# Refining a minibinder against an actinomycete flavoprotein

The target is a flavoprotein domain-containing protein from Actinomycetes, or possibly one domain of it.

Target sequence: MTDRTLYIVTCGAPLASRVGDGVREARSRGWNPYVIPTDAAQPWLESQDLGDAPTITGNRRPGESKRTPKADAVVVVPLTFNSLNAWANGNATTYPLTTLSAALGSRTPTAAVPFAKHDLAGHPAWLASLAVLRYAGVRIVDPHDGATASLEPIASGAGDSVAADFQWDWVLRQL

Starting minibinder: SDFAEEAKNISPEEFSEIHEATVEEAVEILRETGKDPDPYYEEVKAHIGSKLKGLFENLAELADELNQ

This is the structural model for those sequences.
Amino acid sequence: MTDRTLYIVTCGAPLASRVGDGVREARSRGWNPYVIPTDAAQPWLESQDLGDAPTITGNRRPGESKRTPKADAVVVVPLTFNSLNAWANGNATTYPLTTLSAALGSRTPTAAVPFAKHDLAGHPAWLASLAVLRYAGVRIVDPHDGATASLEPIASGAGDSVAADFQWDWVLRQL
Amino acid sequence: SDFAEEAKNISPEEFSEIHEATVEEAVEILRETGKDPDPYYEEVKAHIGSKLKGLFENLAELADELNQ
Repeated sequence: MTDRTLYIVTCGAPLASRVGDGVREARSRGWNPYVIPTDAAQPWLESQDLGDAPTITGNRRPGESKRTPKADAVVVVPLTFNSLNAWANGNATTYPLTTLSAALGSRTPTAAVPFAKHDLAGHPAWLASLAVLRYAGVRIVDPHDGATASLEPIASGAGDSVAADFQWDWVLRQL
Repeated sequence: SDFAEEAKNISPEEFSEIHEATVEEAVEILRETGKDPDPYYEEVKAHIGSKLKGLFENLAELADELNQ
């Protein structure tokens, strides 16, 4: 069994510009990637070459068959402030959030790269959400250097440079 | 096995233990980043409690839907 199913859940922030790189890196490691963007992430994907990796949007219609195989692992790159809080609250109102809740419920290996500006990361809900997700088994990975023992918010104006320097190895090696 | 099924059976005592453990995770995150927890500690504890309650209720509901 050399190919394994990987869900790449993508939220709307500058790091979403690196999803195509993530698809290529995941395939080189034997993953079969499926891209699951939030609505906010979709514009970031429009200019990217995702190869043959499917992009899955919108909730399934009543009676529709499952659009993806069962995930062997999930990565969330990037995980924005809004999505982090929604996920930690157990909200499953959109397909990406349902996918993330199901990953926790089934204990699917999951790693996430939080990507929130300094001002938003100062909200007490941010820390509370990170703690809940770590308790639930999510591997939290710093977008600046891949650290799992520290996490820095995105400095004002730094989003593009942090995204450009990001290494997909940092999140994929957690799986 | 299934975390969603475990969520259905959490007792009040187990919830309190999980809440305390999760608060300790938040403290550890702050130590890792070198930040002082005191200004927002009670707010963070309250947010953790609310999030855990929502998370377990929603996971338990998900487990029921998957078993239909």

Nothing here comes from an experiment: all structures and changes in binding are computed.

## Step 1: Asp2Gln, Leu52Phe, Leu59Thr

With Asp2Gln, Leu52Phe and Leu59Thr, the binder is predicted to bind far more weakly than the starting design. Leu52, in its third helix, originally rests against the target's Val132 and Tyr135, while Asp2 and Leu59 only graze the surface. The variant cannot be placed reliably. A bulky phenylalanine may crowd that hydrophobic patch, but any of the substitutions could be responsible. The starting design remains the incumbent, the best so far.

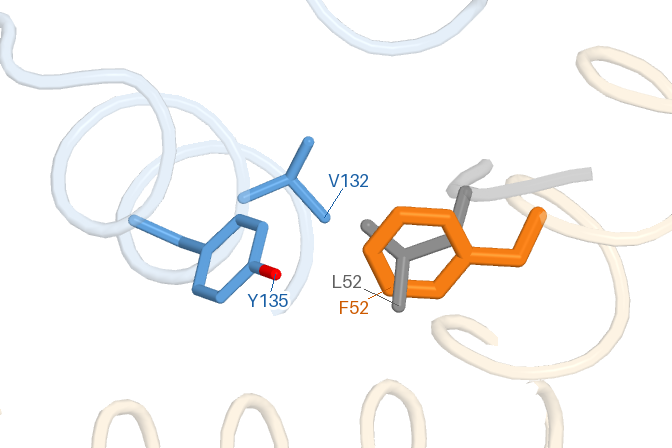
Leu52Phe beside Val132 and Tyr135, with the old side chain gray, the new one orange and target residues blue. Only one of the repeated predictions is pictured each time, with dashes for its possible hydrogen bonds; the discussion ignores those that don't recur across predictions.

## Step 2: Ile48Met

Ile48Met, in the third helix, is expected to reduce affinity sharply. Both side chains touch the target's Ala128, but with methionine the binder's Val44 loses the target's Pro124 and Ala128, and new contacts elsewhere do not compensate. Isoleucine's compact, branched shape may seat the helix better than a flexible chain. Ile48 stays.

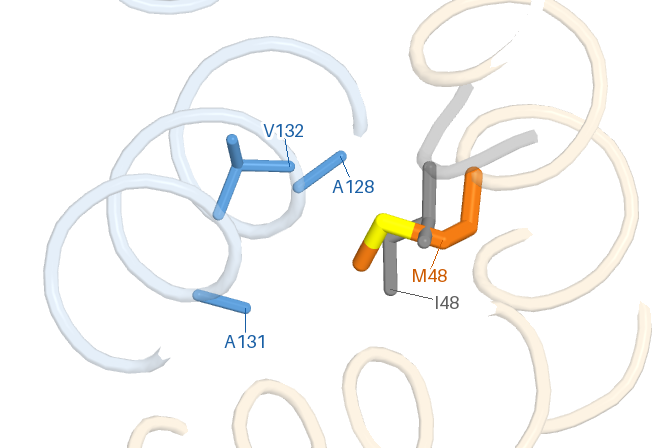
Ile48Met with the target's Ala128, Ala131 and Val132.

## Step 3: Phe3Glu, Ile48Pro

Combining Phe3Glu and Ile48Pro is expected to give a much weaker binder. No dependable binding arrangement emerges. In the incumbent, Phe3 of the first helix lies against the target's Gly105, Arg107 and Tyr135. Glutamate removes that aromatic surface, while proline tends to disrupt helices, so either could do harm. Neither is kept.

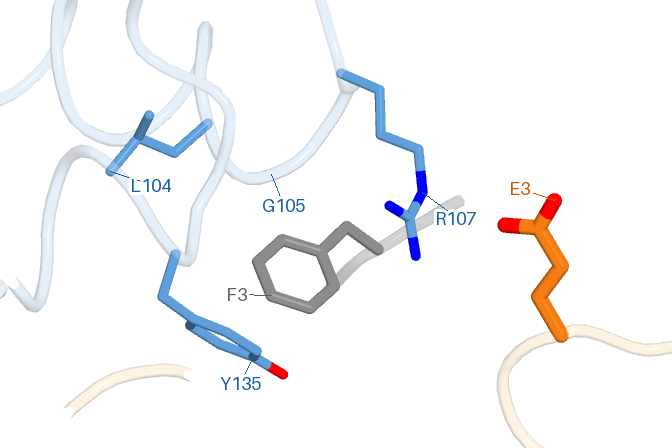
Phe3Glu, overlaid on the earlier design's pose, with the target's Leu104, Gly105, Arg107 and Tyr135.

## Step 4: Asn58Gly

Asn58Gly, late in the third helix, is expected to enhance affinity. Asparagine hydrogen-bonds to the backbone of the target's Asn89 and Gly90, whereas glycine merely brushes Gly90. The contacts do not explain the gain, though they caution against assuming that every hydrogen bond is worth preserving. This variant becomes the incumbent.

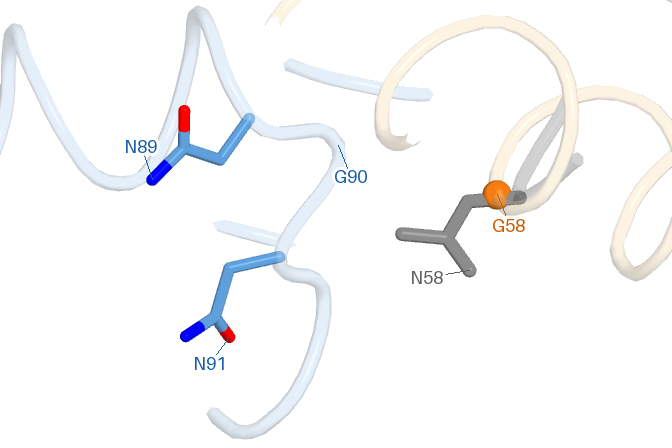
Asn58Gly near the target's Asn89, Gly90 and Asn91.

## Step 5: Val44Trp, Lys51Thr

The variant carrying Val44Trp and Lys51Thr is predicted to bind much more weakly. Val44 fits against the target's Pro124, Leu127 and Ala128; tryptophan retains only Leu127. Lys51 stretches across the target's Ala125, Ala128 and Ser129 and hydrogen-bonds to Asn89 and Ser129. Threonine still touches the target's Ala88, Asn89 and Val132 but makes neither bond. One replacement may be too large and the other too short, and both are dropped.

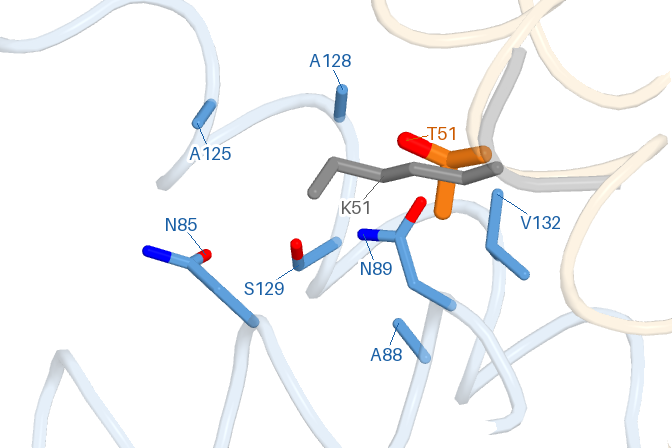
Lys51Thr among the target's Ala88, Asn89, Ala125, Ala128, Ser129 and Val132.

## Step 6: Phe3Tyr, Ile48Phe, Leu62Gly

Together, Phe3Tyr, Ile48Phe and Leu62Gly are expected to reduce affinity greatly, and the binder's position becomes uncertain. Tyrosine adds a hydroxyl to a ring nestled by the target's Leu104 and Ala136, and glycine removes a side chain that skims the target's Ser101. Phenylalanine puts bulk at position 48, already sensitive in step 2. Their effects cannot be separated, and the incumbent stands.

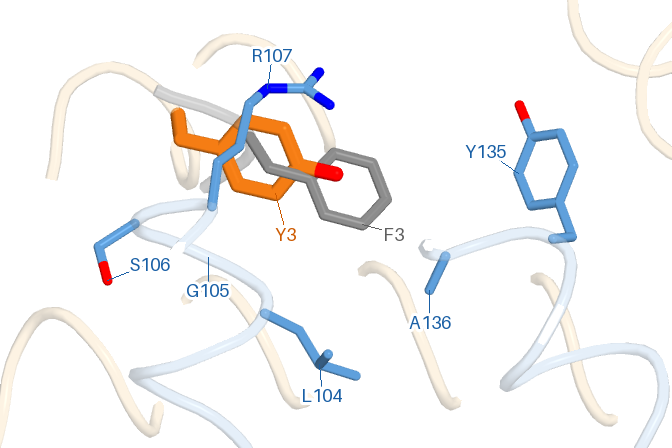
Phe3Tyr with the target's Leu104, Gly105, Arg107, Tyr135 and Ala136.

## Step 7: Phe56Met

Phe56Met is expected to make a weaker binder. This third-helix phenylalanine leans on the target's Tyr135, while methionine has no lasting contact with the target. The binder's Phe3 and Leu52 also lose Tyr135, suggesting that the rigid ring organizes a hydrophobic cluster around it. Phe56 is retained.

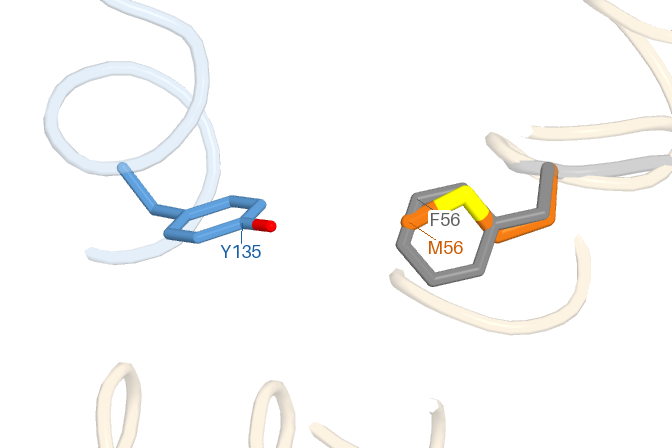
Phe56Met beside the target's Tyr135.

## Step 8: Glu6Arg, Leu55Phe

Pairing Glu6Arg with Leu55Phe is expected to cause a large drop in affinity. Glu6, in the first helix, forms a salt bridge with the target's Arg107, which another positive residue cannot replace. Phe55 keeps the backbone hydrogen bond to the target's Asn89 and reaches Leu104 and Val132, but the binder's Phe3 and Leu52 lose the target's Tyr135. Charge reversal, crowding or both may be at work. The pair is discarded.

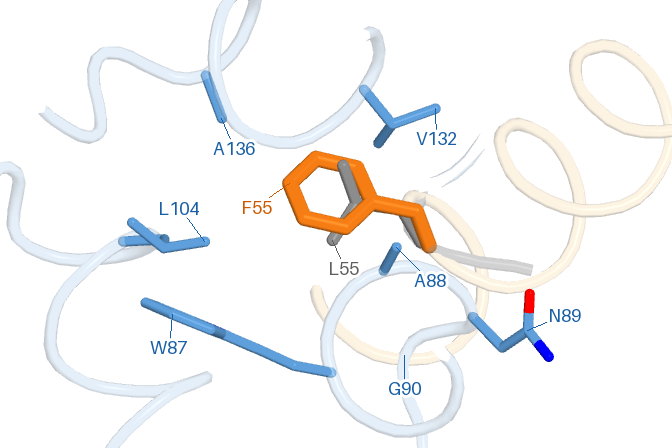
Leu55Phe with the target's Asn89, Gly90, Leu104 and Val132.

## Step 9: Thr22Val, Thr33Ala, Gly54Asn

With Thr22Val, Thr33Ala and Gly54Asn, the design is predicted to bind more tightly. In the second helix, valine trades threonine's hydroxyl for a methyl, keeping the target's Ala131 and Val132 and adding Tyr135. Asn54 hydrogen-bonds to the target's Asn89, which glycine only grazed, while position 33 remains peripheral. A better hydrophobic match and the new bond are both plausible contributors. All three substitutions enter the incumbent.

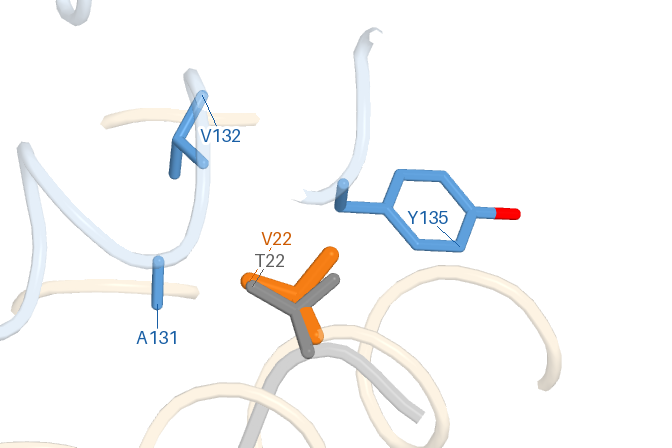
Thr22Val with the target's Ala131, Val132 and Tyr135.

## Step 10: Ile18Thr, Gly58Glu

Ile18Thr and Gly58Glu together are expected to yield a stronger binder. Thr18, in the second helix, preserves isoleucine's contact with the target's Tyr135. Glu58 lies against the target's loop at Gly90 and Ala92, and the binder's Leu55 gains the target's Leu104. Glutamate also favors a helix more than glycine or asparagine does, which may help, although its effect is not isolated. Both are carried forward.

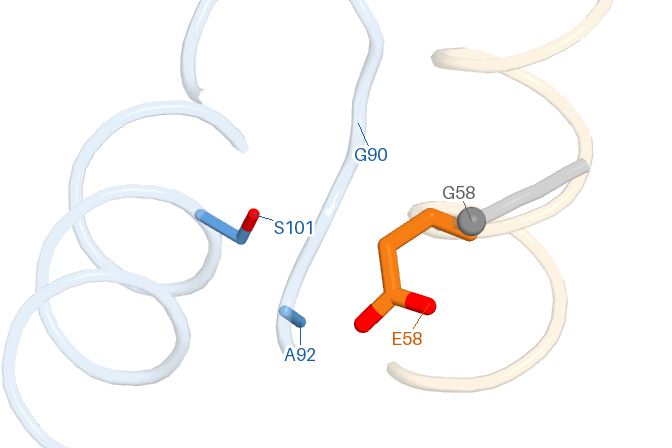
Gly58Glu near the target's Gly90, Ala92 and Ser101.

## Step 11: Ile48Leu

The Ile48Leu variant is predicted to bind far more weakly. Leucine still meets the target's Ala128, yet the binder's Val44 loses the target's Pro124 and Ala128, just as with methionine, and its Tyr40 loses the target's Ala121. Leucine and isoleucine are equal in size, so the position of the branch appears to matter. The incumbent keeps isoleucine.

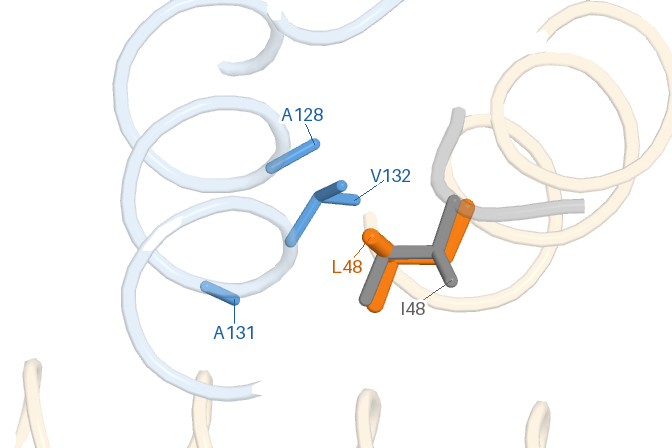
Ile48Leu with the target's Ala128, Ala131 and Val132.

## Step 12: Glu6Met, Ala26Gly, Leu52Asn

Introducing Glu6Met, Ala26Gly and Leu52Asn is expected to reduce affinity severely, leaving no trustworthy model of the complex. Methionine cannot form the salt bridge to the target's Arg107, glycine removes a methyl facing its Leu127, and asparagine puts a polar group where leucine met its Val132. Any of these could contribute, and none is adopted.

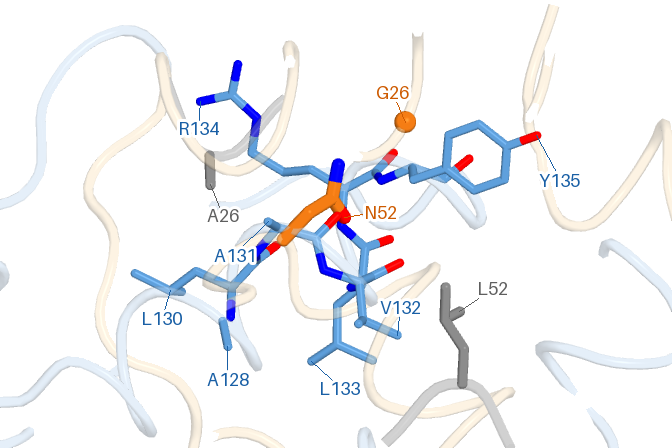
Ala26Gly and Leu52Asn, overlaid on the earlier design's pose, with the target's Ala128, Ala131, Val132 and Tyr135.

## Step 13: Ile29Val, Leu62Lys

A design with Ile29Val and Leu62Lys is expected to be a far weaker binder. Ile29, in the second helix, spans the target's Leu127, Leu130, Ala131 and Arg134; the shorter valine only brushes Arg134. The binder's nearby Glu25 also loses close packing with the target. Lys62 gives up the target's Ser101 for a glancing contact with Thr98. An underfilled patch at position 29 is a plausible cause, though not an isolated one. The incumbent is unchanged.

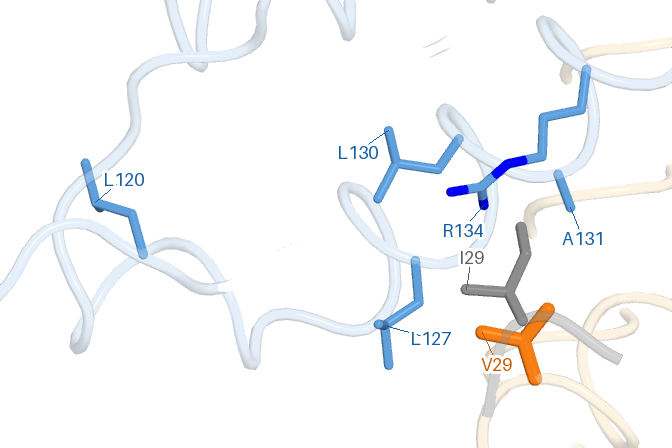
Ile29Val with the target's Leu127, Leu130, Ala131 and Arg134.

## Step 14: Ala4Gly, Glu25Lys

Ala4Gly with Glu25Lys is expected to reduce affinity substantially. Gly4 maintains the backbone hydrogen bond to the target's Gly105 but loses alanine's snug fit there. Lys25 still touches the target's Ala131 but forfeits the salt bridge to Arg134. A positive charge probably suits that site poorly, and glycine may loosen the first helix. Both are rejected.

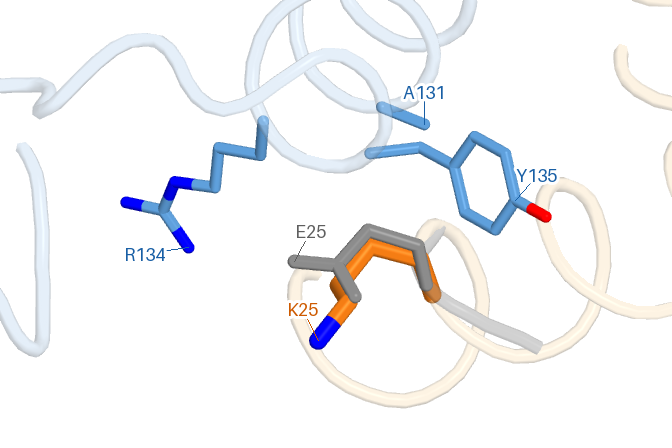
Glu25Lys with the target's Ala131, Arg134 and Tyr135.

## Step 15: Glu6Arg, Ile29Thr, Leu62Met

With Glu6Arg, Ile29Thr and Leu62Met, the binder is predicted to bind much more weakly. Arg6 hydrogen-bonds to the target's Tyr135 but sits close to the like charge of Arg107. Thr29, like valine, retains only a light touch on the target's Arg134. Met62 adds the target's Ala102 to its contact with Ser101, apparently too little to offset the losses. The incumbent holds.

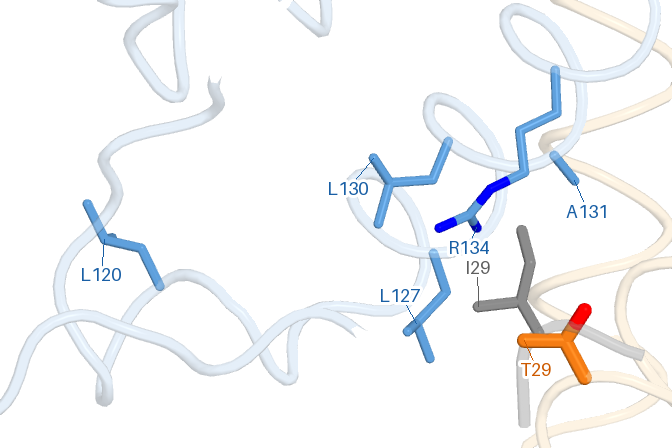
Ile29Thr with the target's Leu127, Leu130, Ala131 and Arg134.

## Step 16: Ala21Val, Ile29Asp

Ala21Val plus Ile29Asp is expected to give a weaker binder. Val21 loses alanine's contact with the target's Tyr135. Asp29 abandons the hydrophobic patch and forms a salt bridge with the target's Arg134, while the binder's Glu25 loses its own. That new pairing might explain why the decline is milder than in steps 13 and 15, but the accompanying substitutions differ. Neither is kept.

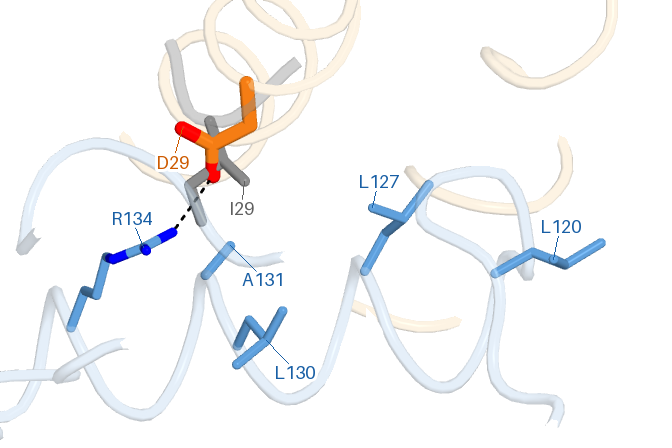
Ile29Asp with the target's Leu127, Leu130, Ala131 and Arg134.

## The resulting design

The best design comes from step 10 and differs from the start by Ile18Thr, Thr22Val, Thr33Ala, Gly54Asn and Asn58Glu. It is predicted to bind far more tightly, with a confidently modelled interface.

Final sequence: SDFAEEAKNISPEEFSETHEAVVEEAVEILREAGKDPDPYYEEVKAHIGSKLKNLFEELAELADELNQ

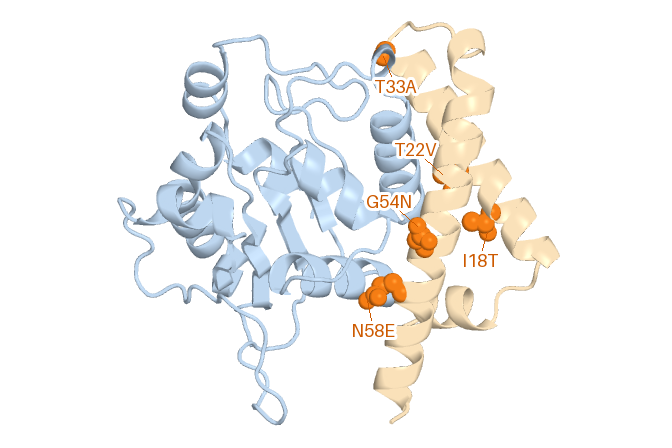
The final complex, with the target pale blue, the binder pale orange and side chains that differ from the start as orange spheres.

## What this target wants

The predictions favor closely fitted hydrophobic side chains along the target's helix from Pro124 to Ala136. The clearest evidence from single substitutions supports isoleucine at binder position 48 and phenylalanine at 56. Combined substitutions suggest keeping Phe3, Ile29, Val44 and Leu52, and placing valine at 22.

Around this core, the models favor acidic residues at binder positions 6 and 25, facing the target's Arg107 and Arg134. Lys51 and Asn54 supply hydrogen bonds to the target's Ser129 and Asn89, respectively. At binder position 58, glycine is preferred to asparagine, and glutamate alongside Thr18 fares better still.

The changes to avoid, on these predictions, are positive charges opposite the target's arginines, added bulk at binder positions 44, 52 and 55, shorter side chains at 29 and 51, and even conservative replacements of Ile48.